Substitutions in a nanobody against a putative pre-16S rRNA nuclease

The target, a putative pre-16S rRNA nuclease from Bacillota: MRIMGLDYGTKTVGVAISDALGLTAQGIETIQRKEENKLRRTLARIEELVSEYEVEKIVLGFPKHMNNDIGERAEKSLEFRDMLARRTGLEVIMWDERLTTVEAERTLIESNVRRENRKKYIDKIAAIFILQGYLDSVYLQRQTGQGK

The starting binder, a 126-residue nanobody: QVQLVESGGGLVQPGGSLRLSCAASGFSGVGGILYTMGWFRQAPGQGLEAVAAIRLIRGFIYYADSVKGRFTISRDNSKNTLYLQMNSLRAEDTAVYYCAAYFIFLDEDKPDEWYWGQGTLVTVSS

Every structure and binding outcome here was computed, and none was measured. Residues are numbered sequentially along each chain rather than by an antibody scheme.

The site was mostly helical, with a loop and strand at target L21 to I28 alongside. In the starting model, the binder's CDR1 lay against target T107, F129 and Q132. CDR2 reached from target E103 to L23, D136 and Y139, while CDR3 covered target T24, Q26, G27, L108, Y121 and I128. Each round made substitutions in the baseline, meaning the best binder so far.

1. Against the target, the R55S+I61A+E108T variant was predicted to perform about on par with the baseline. In CDR2, R55 had rested against target Q132 and formed a salt bridge with target D136, whereas serine made no lasting contact. Binder positions 61 and 108 only grazed the target before and after. The salt bridge therefore seemed dispensable in this combination, but the starting design stayed as the baseline.

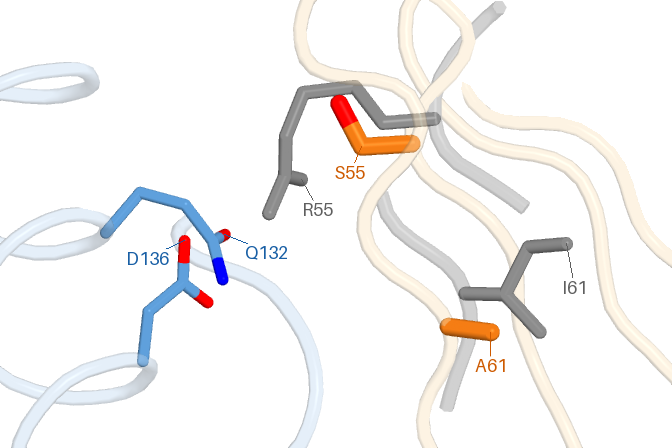
R55S and I61A with target Q132 and D136, showing old side chains in gray, new ones in orange and target residues in blue. Here and below, any dashes link polar atoms that lie close in one sampled model; some don't hold up in repeat predictions, and the text doesn't count them.

2. With Y35F+R55Y in place, the modelled binder appeared to underperform the baseline badly. Y35 in CDR1 had lain against target F129 and Q132, and R55 had paired with target D136. The variant could not be placed reliably, so its contacts were unknown. Removing a hydroxyl near a glutamine or putting a bulky ring beside an aspartate could each have hurt, and neither substitution was kept.

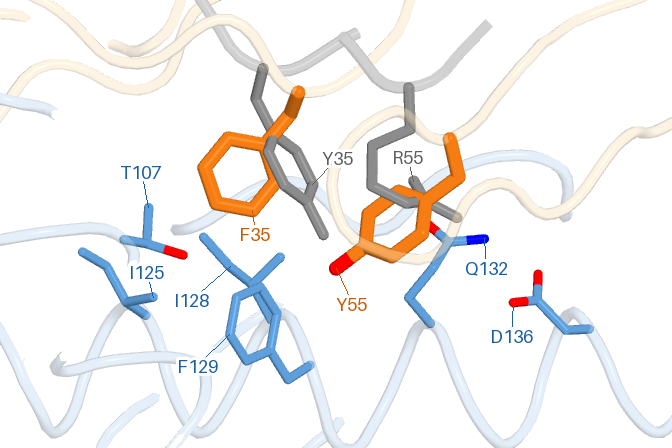
Y35F and R55Y with target residues including F129, Q132 and D136.

3. The binder bearing A53F+I57L performed much like the baseline in the predictions. Both CDR2 positions loosened their hold: F53 only brushed target L23, and L57 traded packing against target T107 and E110 for glancing contact with T107 and F129. New hydrogen bonds, from binder Y35 to target Q132 and from binder R55 to the target L23 backbone, may have compensated. The baseline was unchanged.

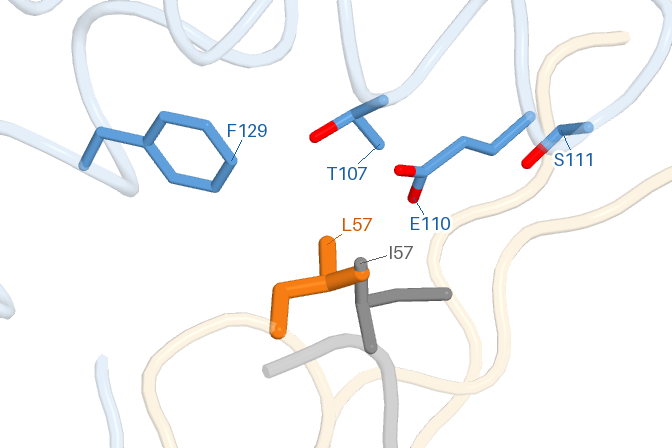
I57L with target T107, E110, S111 and F129.

4. The I57N+E108D+D112T variant was predicted to be a better binder than the baseline. N57 still sat against target T107 and now also hydrogen-bonded to it, as suits an amide beside a threonine. In CDR3, D108 and L106 gained backbone hydrogen bonds with target K124, while T112 gave up the bond that D112 had made to the target G27 backbone. The polar gains plausibly outweighed that loss, although no substitution was tested alone. All three were carried forward.

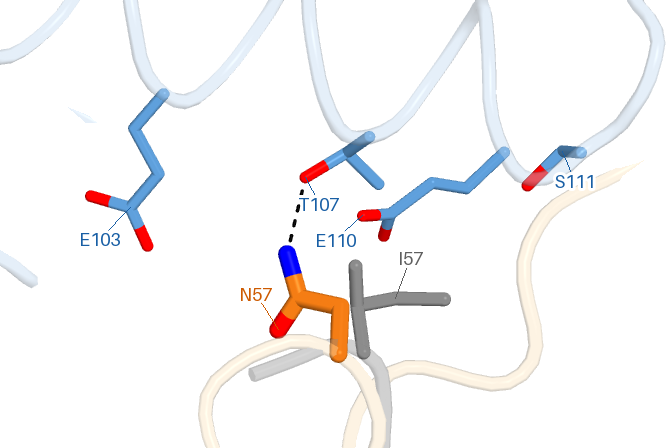
I57N with target E103, T107, E110 and S111.

5. Next came F60Y+D107I+D109T, which greatly worsened predicted binding and was discarded. F60 in CDR2 had nestled against target D136, Y139 and L140. In CDR3, D107 had hydrogen-bonded to target Y121, and D109 had no stable partner. No trustworthy complex emerged, so the extra hydroxyl at position 60 and the loss of a polar side chain at 107 were only possible causes.

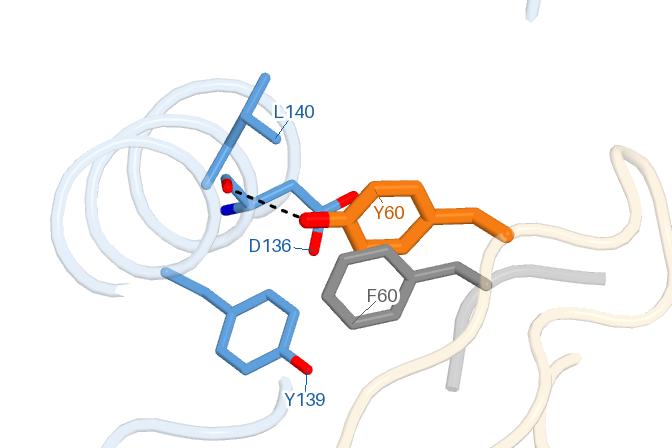
F60Y with target D136, Y139 and L140.

6. Relative to the baseline, Y62L+D107Y weakened the computed association with the target. The Y62 ring in CDR2 had spanned target L23 and Y139, but leucine reached only Y139. Y107 lost the aspartate's hydrogen bond to target Y121, and the backbone bond from binder L106 to target K124 also disappeared. New packing elsewhere, against target L23 and S111, apparently did not make up for this, and the pair was dropped.

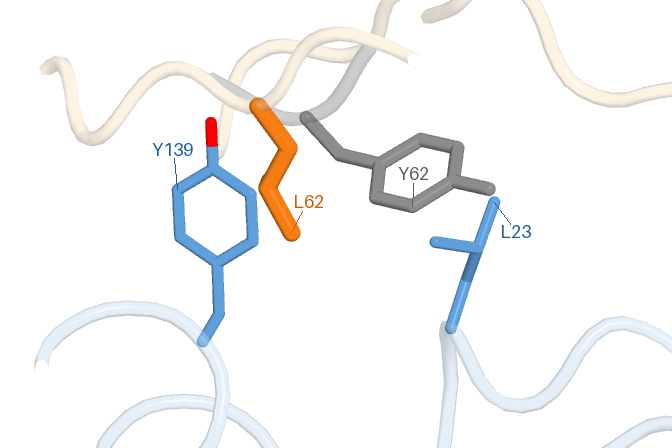
Y62L with target L23 and Y139.

7. Against the target, the Y35R+Y62F variant was predicted to perform far worse than the baseline. F62 preserved the contacts with target L23 and Y139. R35 stayed against target F129 and gained a salt bridge to target E103, but it left target Q132, and binder N57 lost its hydrogen bond to target T107. A new salt bridge was thus no guarantee of improvement, and the baseline stood.

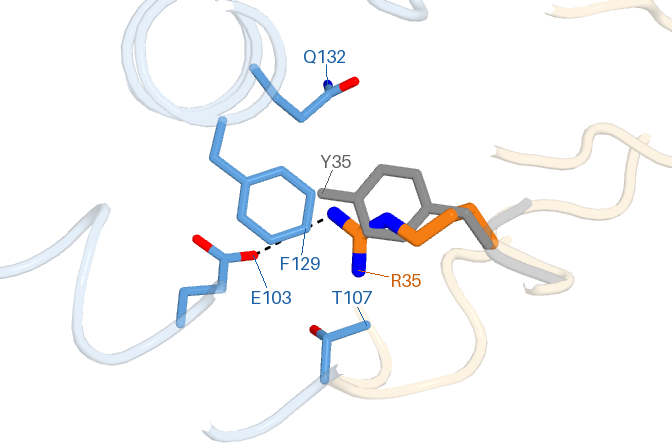
Y35R with target E103, T107, F129 and Q132.

8. With Y62F+L106E in place, the modelled binder fell far short of the baseline. L106 in CDR3 had been tucked against target L108 and Y121, a hydrophobic patch where a carboxylate would be costly to bury. That was a plausible explanation, but the variant had no dependable binding geometry, and the missing Y62 hydroxyl could also have mattered. Neither substitution was retained.

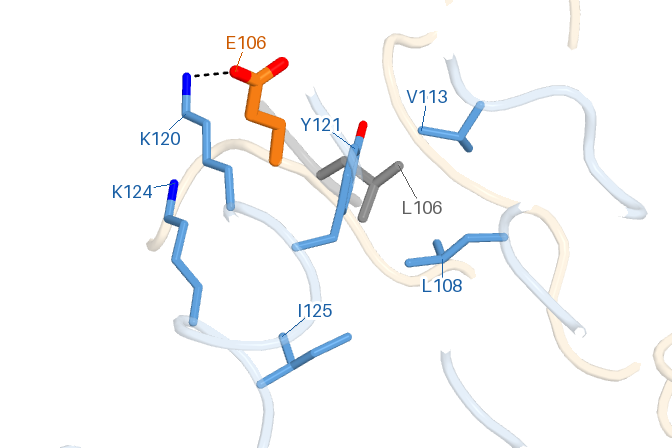
L106E with target residues including L108, V113, Y121 and K124.

9. The binder bearing L106F+T112N underperformed the baseline in the predictions and was set aside. F106 kept the packing against target L108 and Y121 and reached target V113 as well, but lost the backbone hydrogen bond with target K124. The bond from binder N57 to target T107 went too, while N112 remained peripheral. The larger ring may have added hydrophobic contact at the expense of loop placement.

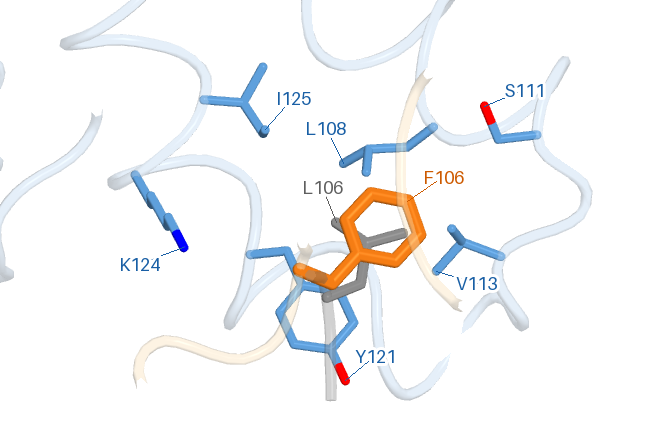
L106F with target residues including L108, V113, Y121 and K124.

10. The R55V+D108W+W114Q variant was computed to be a worse binder than the baseline. V55 still touched target Q132 but could not reproduce the arginine's salt bridge to target D136 or its hydrogen bond to the target L23 backbone. In CDR3, W108 lost the backbone bond with target K124, and Q114 lost the tryptophan's packing against target T24. Since serine at 55 had been tolerated, the CDR3 losses may have mattered more. None of the three was kept.

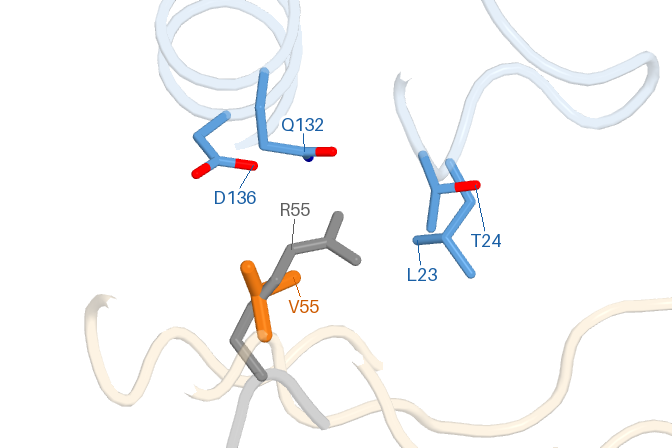
R55V with target L23, T24, Q132 and D136.

11. Next came N57R+R58Y in CDR2, which sharply worsened predicted binding. R57 kept the hydrogen bond to target T107 and added packing against target F129 and a salt bridge to target E110. Y58 stayed against target E103 and removed a positive charge from beside target R106. These contacts looked favorable and did not explain the result. The baseline remained in place.

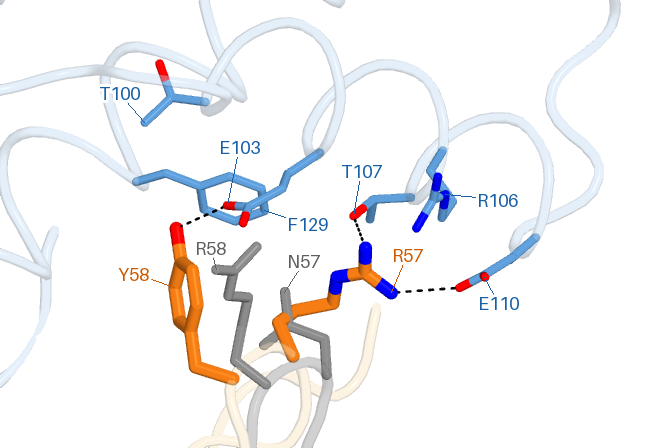
N57R and R58Y, with the old binder laid onto the new pose, near target E103, R106, T107, E110 and F129.

12. Relative to the baseline, N57R+L106Q greatly weakened the modelled association, and no reliable complex was obtained. The pair replaced both the small amide bonded to target T107 and the leucine lying against target L108 and Y121. Arginine at 57 and a polar residue at 106 had each appeared in an earlier poor variant, so either could have contributed. Both were discarded.

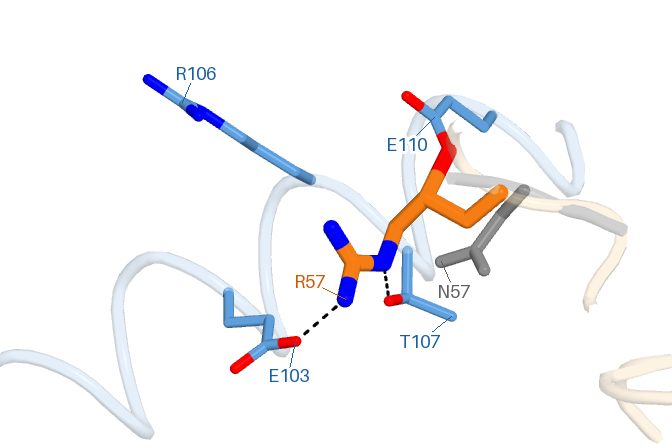
N57R with target E103, R106, T107 and E110.

13. Against the target, the Y35H+G59P variant was predicted to perform better than the baseline. H35 held the same contacts with target F129 and Q132 using a smaller polar ring, and position 59 in CDR2 had no steady contact as either residue. Binder R55 gained packing against target L23, while N57 lost its hydrogen bond to target T107. Proline may have stiffened the loop, but the contacts gave no clear explanation. Both substitutions entered the baseline.

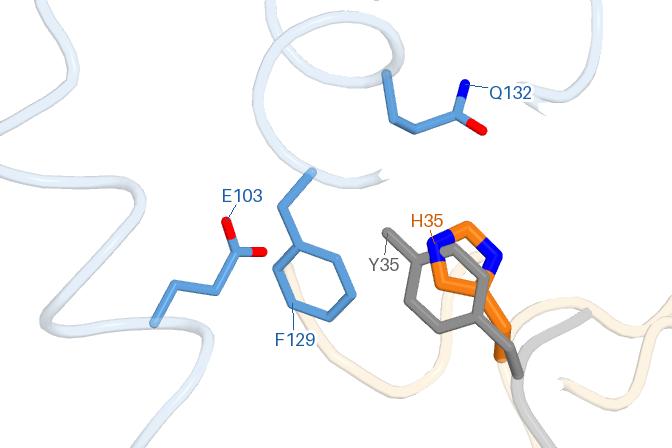
Y35H with target E103, F129 and Q132.

14. With N57D+Y62N+E113D in place, the modelled binder appeared much weaker than the baseline. N57 had lain against target T107 and F129, whereas D57 only skimmed target T107 and E110, perhaps repelled by the nearby glutamates. N62 exchanged the ring's packing against target L23 and Y139 for a hydrogen bond to the target L21 backbone, and position 113 in CDR3 stayed unengaged. The binder shifted, and framework residues Y63 and K68 lost their hydrogen bonds to target Y139 and Q143. The variant was dropped.

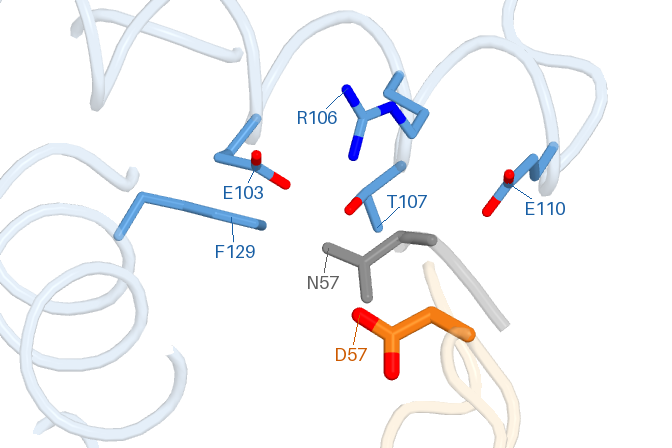
N57D with target E103, R106, T107, E110 and F129.

15. The binder bearing Y102F+D107S, both in CDR3, outperformed the baseline in the predictions. F102 stayed against target T24 and Q26 but gave up the tyrosine's hydrogen bond to the target A25 backbone. S107 made a backbone hydrogen bond with target K124 in place of the aspartate's bond to target Y121. Elsewhere, binder N57 regained its bond to target T107 and P111 settled against target G27, while binder R55 left target Q132 and F105 lost a backbone bond with target K124. The loop may have seated itself better, and both substitutions were kept.

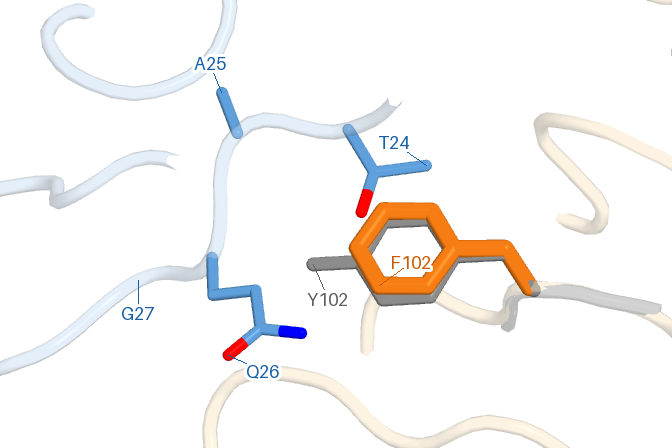
Y102F with target T24, A25, Q26 and G27.

The best design overall came from round 15 and carried Y35H+I57N+G59P+Y102F+D107S+E108D+D112T. It was predicted to bind far better than the starting nanobody, with a confidently modelled interface.

Its sequence: QVQLVESGGGLVQPGGSLRLSCAASGFSGVGGILHTMGWFRQAPGQGLEAVAAIRLNRPFIYYADSVKGRFTISRDNSKNTLYLQMNSLRAEDTAVYYCAAFFIFLSDDKPTEWYWGQGTLVTVSS

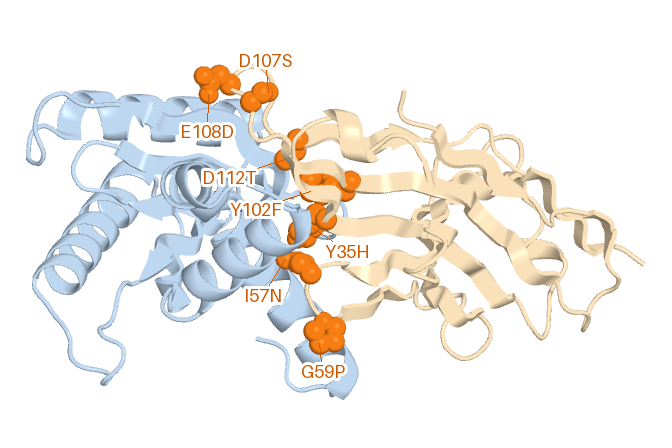
The whole final complex, with the target in pale blue, the binder in pale orange and the side chains that differ from the start as orange spheres.

For this target, the predictions favored a binder that kept its hydrophobic anchors. These were L106 against target L108 and Y121, I104 against target I128, F60 and Y62 around target Y139, and F102 and W114 around target T24. Around those anchors they favored compact polar residues: histidine at 35 beside target Q132, asparagine at 57 on target T107, and serine at 107 with aspartate at 108 beside target K124. Binder R55 and R58 paired with the target's acidic D136, and R58 also with E103, although R55 was replaceable in one combination.

The predictions disfavored variants with a charge at binder position 57, arginine at 35, a polar or larger residue at 106, a bulky hydrophobic or aromatic residue at 107, or any of the tested replacements for Y62. Because substitutions always came in groups, these preferences remained inferences. Overall, the models favored modest changes that preserved the existing packing over long side chains that added salt bridges.